A minibinder for a Lachnospiraceae mobilisation domain protein

The binder covered a long, mostly helical surface on a bacterial mobilisation domain-containing protein from Lachnospiraceae. Leucines, isoleucines and valines lined this surface, with polar and charged residues among them, and the binder laid two helices and their connecting loop against it.

Target sequence: MKEYSKGIYVKFKPEEVEILHNRMKEVGVQNMSAYIRKMALNGYVIIPEWPDLNQVISLHSRISNNLNQYARKANETGKLYEEDITEIKKMHNEQTKFLKKILEAVMYLYEEDSKKKK

Starting binder sequence: ETLEEAEARLAKIRADLKVVEKILKARRKENRRLKDTPDGREIKKLYKKVEKTSLQIIAAVKIKIEIIQSQIERLKAQ

Co-folded model of the target and the binder:
């Protein structure tokens, strides 16, 4: 049996360690190093998909239309209703979730492109 | 992926980005029309956050454009 020759140091968040332990229990593996090696060598990495830019356009169109409507209400009546504020906050939350997906995809593409430059 | 496919993909992304930027410009113009009242200031605060996130999305798309442009240059060198 060939000895392992290189160590690799990986940090996990506390909640990630709990998930790891639970998965090991499900398959009856007690050796953490063996489990990690098997998953890393025989598993696959999910490649983040680049979101459809039509979704970006649709989101920004909806936000813009709501802004125009709410701005007219505020200018004409001098009032902004809590339902209108809640809707804007909800749309910003959708926007933030979309940004996270884009950033994951961009970081993946940037790393892959940097490897090709060498 | 062929050079023609990469160039078509780049052209579409640039066109889509221009649409997003046009929407933001119109939104910015409407924001300037808000009266300086407590409710008008509240709307401006909310859309300042929305605009910041929109600009981050645009910046991320521009990075993708740079990557595709780099891929096109490599295909042309073949």
């Amino acid at each position: 049996m060939k000895e392992y020759s290189k160590g690799i140091y990986v940090k996990f968040k506390p909640e990630e360690v709990e998930i790891l332990h639970n998965r090991m229990k499900e398959v009856g593996v007690q050796n953490m190093s063996a489990y990690i090696r098997k998953m890393a060598l025989n598993g696959y990495v999910i490649i983040p998909e680049w979101p459809d830019l039509n979704q970006v356009i649709s989101l920004h169109s909806r936000i813009s239309n709501n802004l125009n409507q709410y701005a007219r209400k505020a200018n004409e009546t001098g009032k902004l209703y809590e339902e209108d504020i809640t809707e804007i906050k909800k749309m910003h939350n959708e926007q933030t979730k979309f940004l996270k997906k884009i950033l994951e995809a961009v970081m993946y593409l940037y790393e892959e492109d940097s490897k090709k430059k060498k | 992926e062929t050079l023609e496919e990469a160039e078509a993909r780049l052209a579409k992304i640039r066109a889509d980005l221009k649409v997003v930027e046009k929407i933001l410009k119109a939104r910015r113009k409407e924001n300037r029309r808000l009266k300086d009242t407590p409710d008008g200031r509240e709307i401006k605060k909310l859309y300042k956050k929305v605009e910041k996130t929109s600009l981050q999305i645009i910046a991320a798309v521009k990075i993708k454009i740079e990557i595709i442009q780099s891929q096109i240059e490599r295909l042309k060198a073949q």

All structures and outcomes here were computed by a model, and none was measured. Each step altered the parent sequence, meaning the best binder up to that point, and was compared with it.

1. V50L enlarged a valine in the binder's second helix that lay against target I63 and H92 and made a backbone hydrogen bond to Q95. Predicted binding stayed about the same. The leucine met target H60 and S64 instead, apparently trading one set of contacts for another of similar worth. The parent sequence kept its valine.

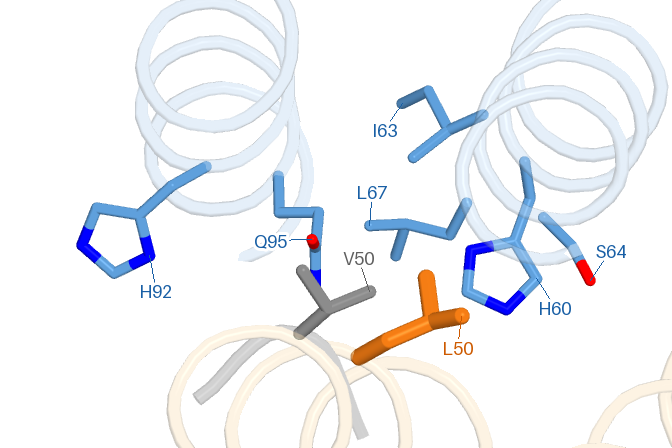
V50L near target H60, I63, S64 and H92, with the old side chain in gray, the new one in orange and target residues in blue. Throughout, dashed lines are the polar contacts of just the one model drawn; the text counts only contacts that most of the models share.

2. I68T replaced a second-helix isoleucine that had no lasting contact with the target. The modelled interaction got far stronger, and the change entered the parent sequence. The threonine made no steady contact either. Elsewhere, binder K12 and R27 gained hydrogen bonds to target N54 and H60, respectively, while some first-helix packing was lost. The helices may have settled differently, but the contacts do not clearly explain so large an effect.

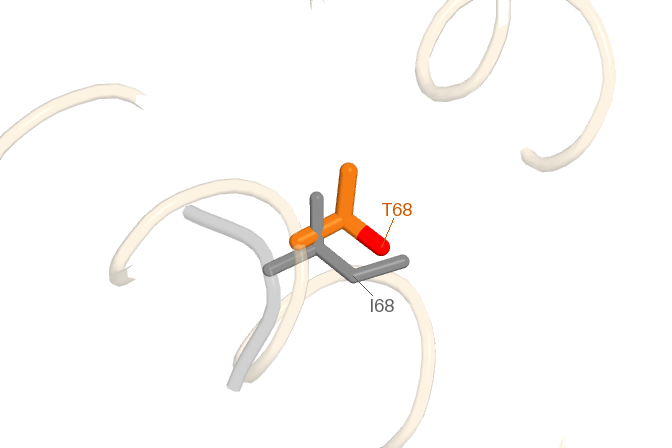
I68T on the binder, with no target residue close enough to be drawn.

3. S54N and I63A came together in the second helix, where the serine had hydrogen-bonded to target H60 and the isoleucine had rested on target V106 and Y110. By the model, this variant was far less likely to bind, and it was dropped. It could not be placed reliably on the target, so no new contacts could be read. Crowding at the histidine, loss of hydrophobic packing or both might have been responsible.

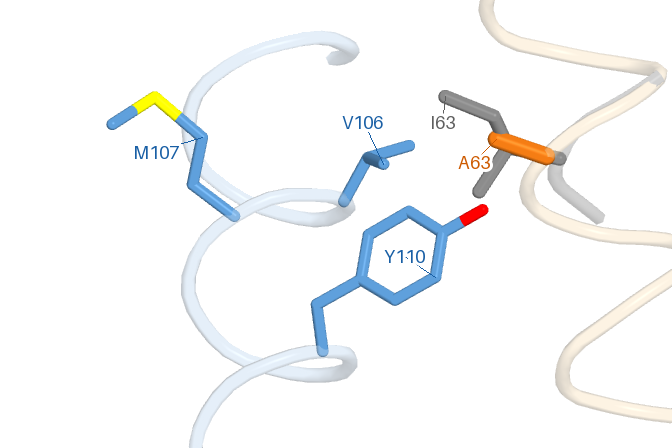
I63A beside target V106, M107 and Y110.

4. R27N shortened a first-helix arginine that hydrogen-bonded to target H60 and S64. The predicted effect was neutral. The asparagine bonded to target S64 and N68, which suggested that this polar stretch could accept either partner. The parent sequence stayed as it was.

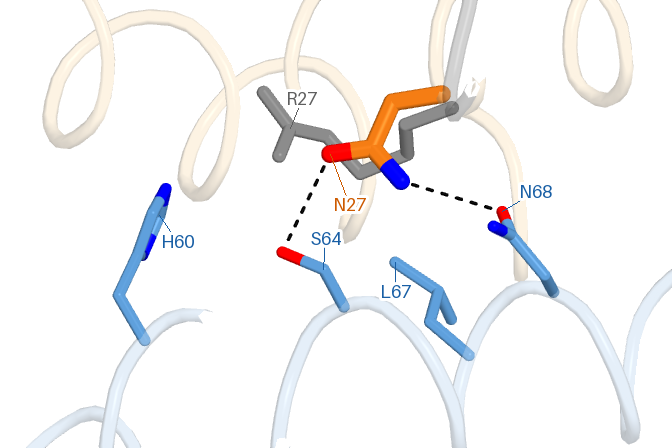
R27N with target H60, S64, L67 and N68.

5. D39A and I43L altered the start of the second helix. The aspartate had touched target K79 and L80 and hydrogen-bonded to the L80 backbone, while the isoleucine had touched target A71 and L80. The pair was predicted to improve binding, and both changes were carried forward. The alanine only grazed the target, whereas the leucine kept the isoleucine's partners and added target Y70. A better hydrophobic fit or the removal of a partly covered charge could have helped, but neither change was tested alone.

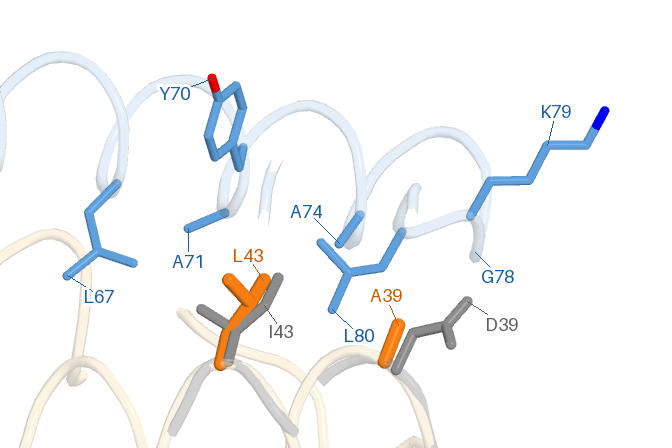
I43L and D39A facing target Y70, A71, K79 and L80.

6. R27N was tried on the updated parent sequence, whose arginine still bonded to target H60 and S64. The modelled interaction held about steady. Asparagine again paired with target S64 and N68, probably an even exchange of hydrogen bonds, and the arginine was retained.

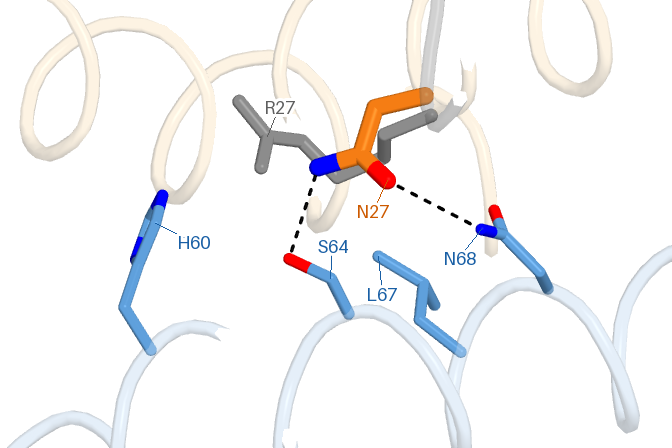
R27N alongside target H60, S64 and N68.

7. I13Y put an aromatic ring at a first-helix position that by then had no consistent target contact. The variant was about as likely to bind as the parent sequence, by the model. The tyrosine reached target L53, but that contact seemed to add little, and the change was not kept.

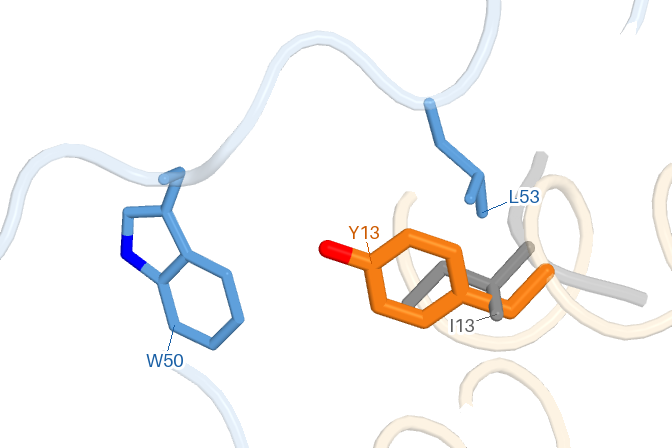
I13Y near target W50 and L53.

8. K35M and K64L replaced two lysines with hydrophobic residues. Binder K35, in the loop, had lain against target N75 and hydrogen-bonded with it, and binder K64, in the second helix, had touched target W50. The predicted effect was negative, so the pair was set aside. The binder shifted on the target, leaving M35 without a steady partner and L64 against target P51, A105 and V106. Loosening of the loop may have been the cost, although this step could not separate the two changes.

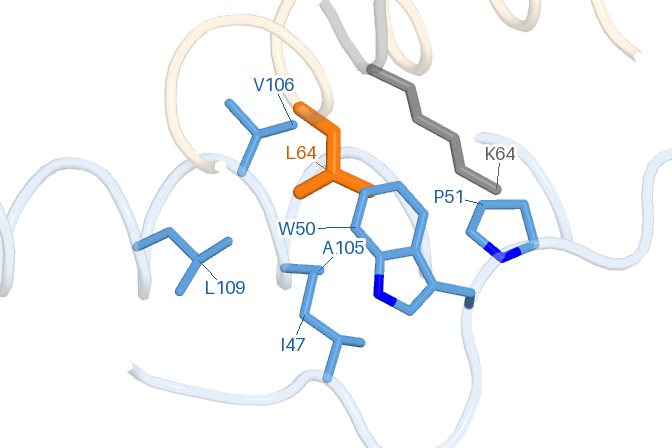
K64L among target W50, P51, A105 and V106.

9. K35M was made alone, replacing the lysine that packed against target N75 and bonded to its backbone. The modelled interaction got weaker, and the lysine stayed. Methionine preserved the packing and the hydrogen bond from the binder's own backbone, but the bond to the target's backbone disappeared, as did some first-helix contacts. The lysine's amino group, which methionine lacks, probably helped fasten the loop to the end of the target helix.

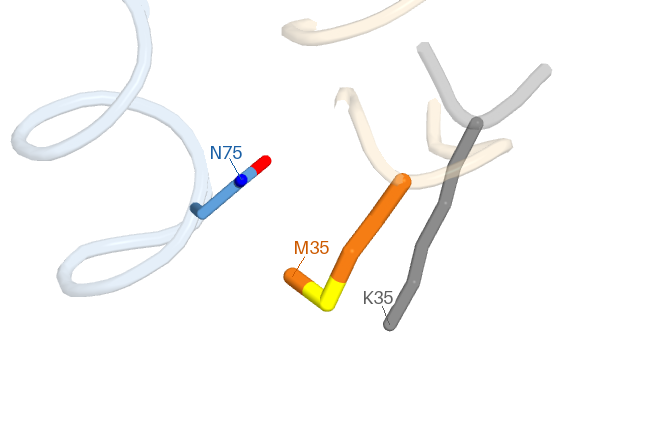
K35M next to target N75.

10. L43Y enlarged the second-helix leucine that sat against target Y70, A71 and L80. Predicted binding hardly moved. The tyrosine also reached target L67, A74 and I85, but binder E30 lost its packing against target R72, and binder L34 lost target A71. These gains and losses may have cancelled, and the parent sequence kept leucine.

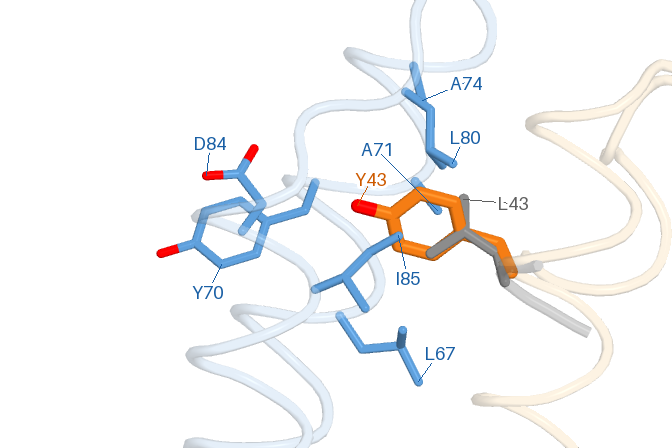
L43Y amid target L67, Y70, A71, A74, L80 and I85.

11. Y47F and E66R were combined in the second helix. The tyrosine had packed against target L67 and A71 and hydrogen-bonded to N68, while the glutamate had only brushed target Y110 and K117. The model saw no real difference in binding, and neither change was adopted. Phenylalanine kept the packing without the hydrogen bond, and the arginine just skimmed target Y110. The ring at binder position 47 thus seemed more important than its hydroxyl, unless the two changes offset each other.

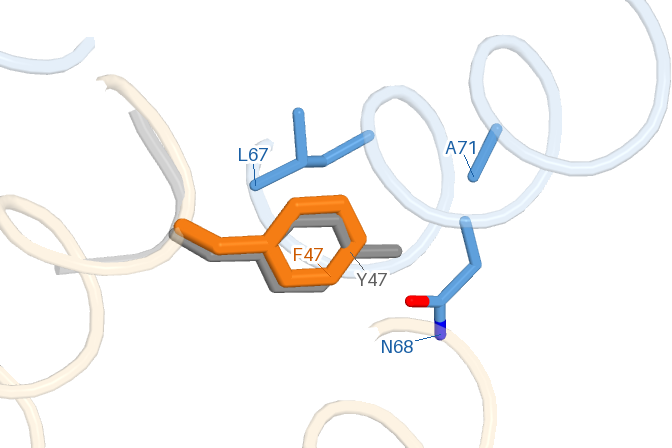
Y47F against target L67, N68 and A71.

12. A39K lengthened the binder alanine that lay at the edge of contact with target A74, G78, K79 and L80. The change was predicted to leave binding much as it was. The lysine leaned on target L80, probably too near the rim of the interface to contribute much, and alanine remained.

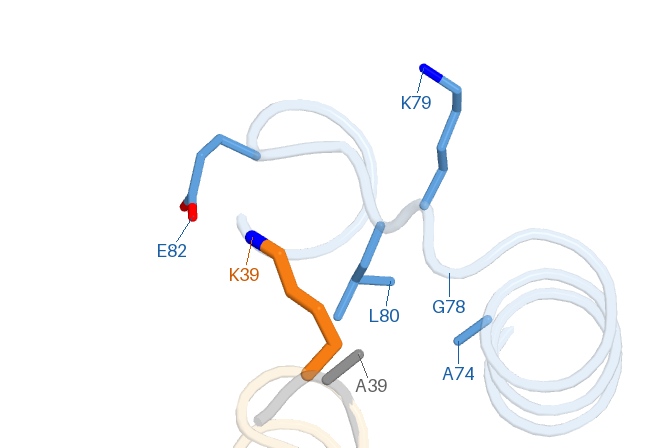
A39K by target A74, G78, K79, L80 and E82.

13. E30W replaced a first-helix glutamate that touched target N68 and formed a salt bridge with R72. The modelled interaction was about equally strong. Tryptophan lay against both residues, so its broad ring may have made up for the lost charge pair. The parent sequence was unchanged.

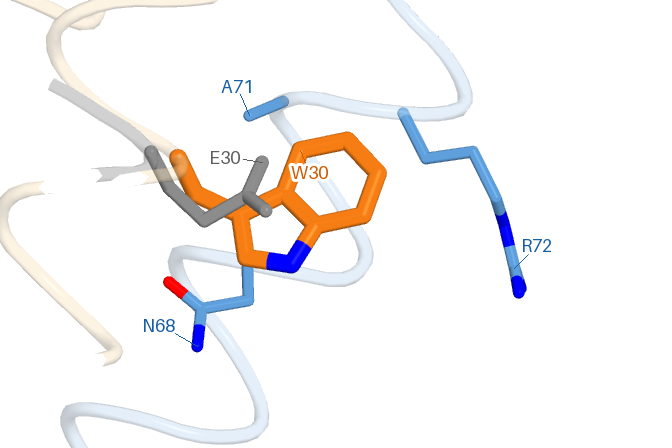
E30W opposite target N68, A71 and R72.

14. K64L was made alone, at the second-helix lysine that rested on target W50. By the model, the variant was more likely to bind, and it became the parent sequence. The leucine nestled among target W50, P51, L53 and V106, a hydrophobic patch that presumably suited it better than a charged side chain. Together with step 9, this suggested that the loss in step 8 came from K35M or from the combination.

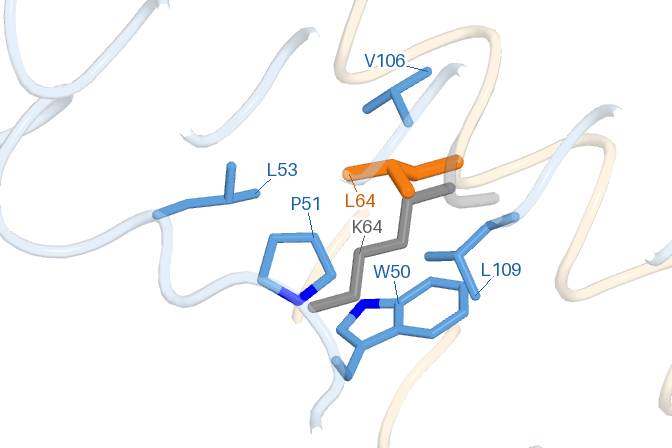
K64L with target W50, P51, L53, V106 and L109.

15. V20D introduced a charge in the first helix, where the valine packed against target I57 and H60. It was predicted to impair binding and was not retained. The aspartate touched and hydrogen-bonded to target H60 but lost I57, and binder K35 no longer bonded to the backbone of target N75. The polar contact probably could not repay the lost packing and the cost of partly burying a carboxylate.

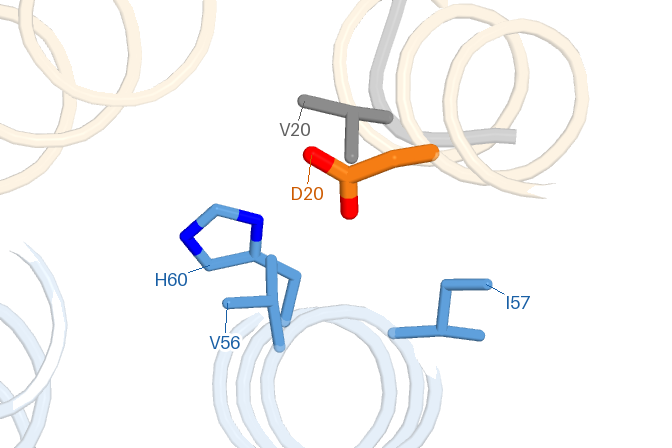
V20D near target V56, I57 and H60.

16. V20I and E30S were paired in the first helix, where the valine had contacted target I57 and H60 and the glutamate target N68 and R72. The modelled interaction weakened, and the parent sequence stood. The isoleucine met target V56 and I57 but left H60, while the serine bonded to target N68 but left R72. Binder R27 also lost its hold on target S64. Extra bulk at position 20 may have nudged the helix, but the shorter residue at 30 could equally have mattered.

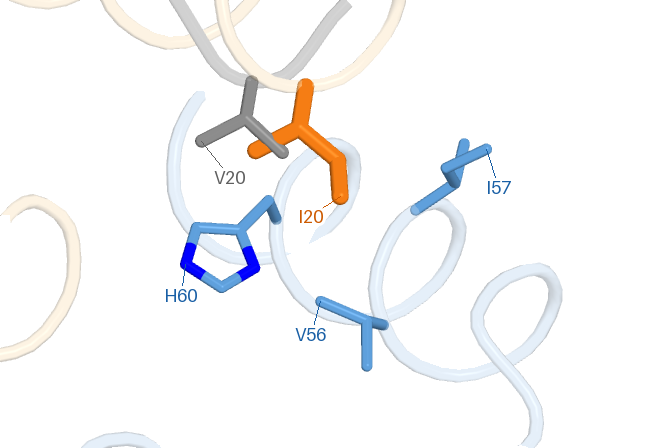
V20I beside target V56, I57 and H60.

The best design overall came from step 14 and carried D39A, I43L, K64L and I68T. By the model, it was far more likely to bind than the starting binder, and its interface was predicted with confidence.

Final binder sequence: ETLEEAEARLAKIRADLKVVEKILKARRKENRRLKDTPAGRELKKLYKKVEKTSLQIIAAVKILIEITQSQIERLKAQ

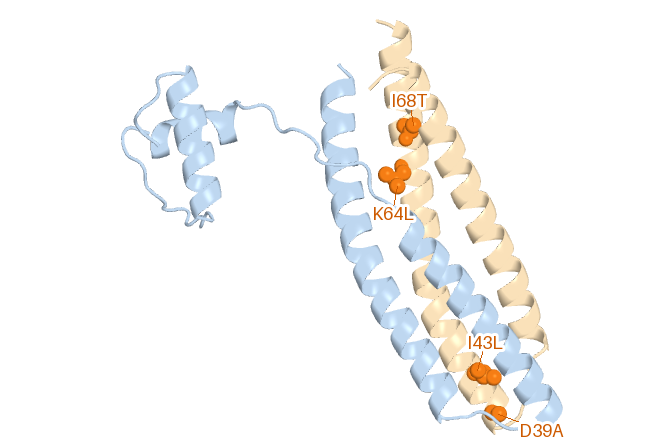
The whole final complex, with the target in pale blue, the binder in pale orange and the side chains that differ from the start as orange spheres.

The predictions favored a largely hydrophobic face on the binder's second helix. Leucine at 64 suited the patch formed by target W50, P51, L53 and V106. Leucine or tyrosine at 43 covered target Y70, A71 and L80, with alanine or lysine tolerated nearby at 39. Binder L46, an aromatic ring at 47 and V50 gathered around target L67, while binder I57 and I67 extended the packing and R74 paired with target D113, though these last three were never varied. At binder position 68, outside the contact surface, threonine was strongly preferred to isoleucine for reasons that remained unclear.

On the first helix and loop, the predictions favored valine at 20 against target I57 and H60, a hydrogen-bonding side chain at 27 facing target S64, and lysine at 35 to reach the backbone of target N75. They argued against methionine at 35, aspartate at 20, V20I with E30S and, most strongly, S54N with I63A. Larger side chains at binder positions 13, 30, 39, 43 and 50 brought no predicted gain, even where they touched more of the target.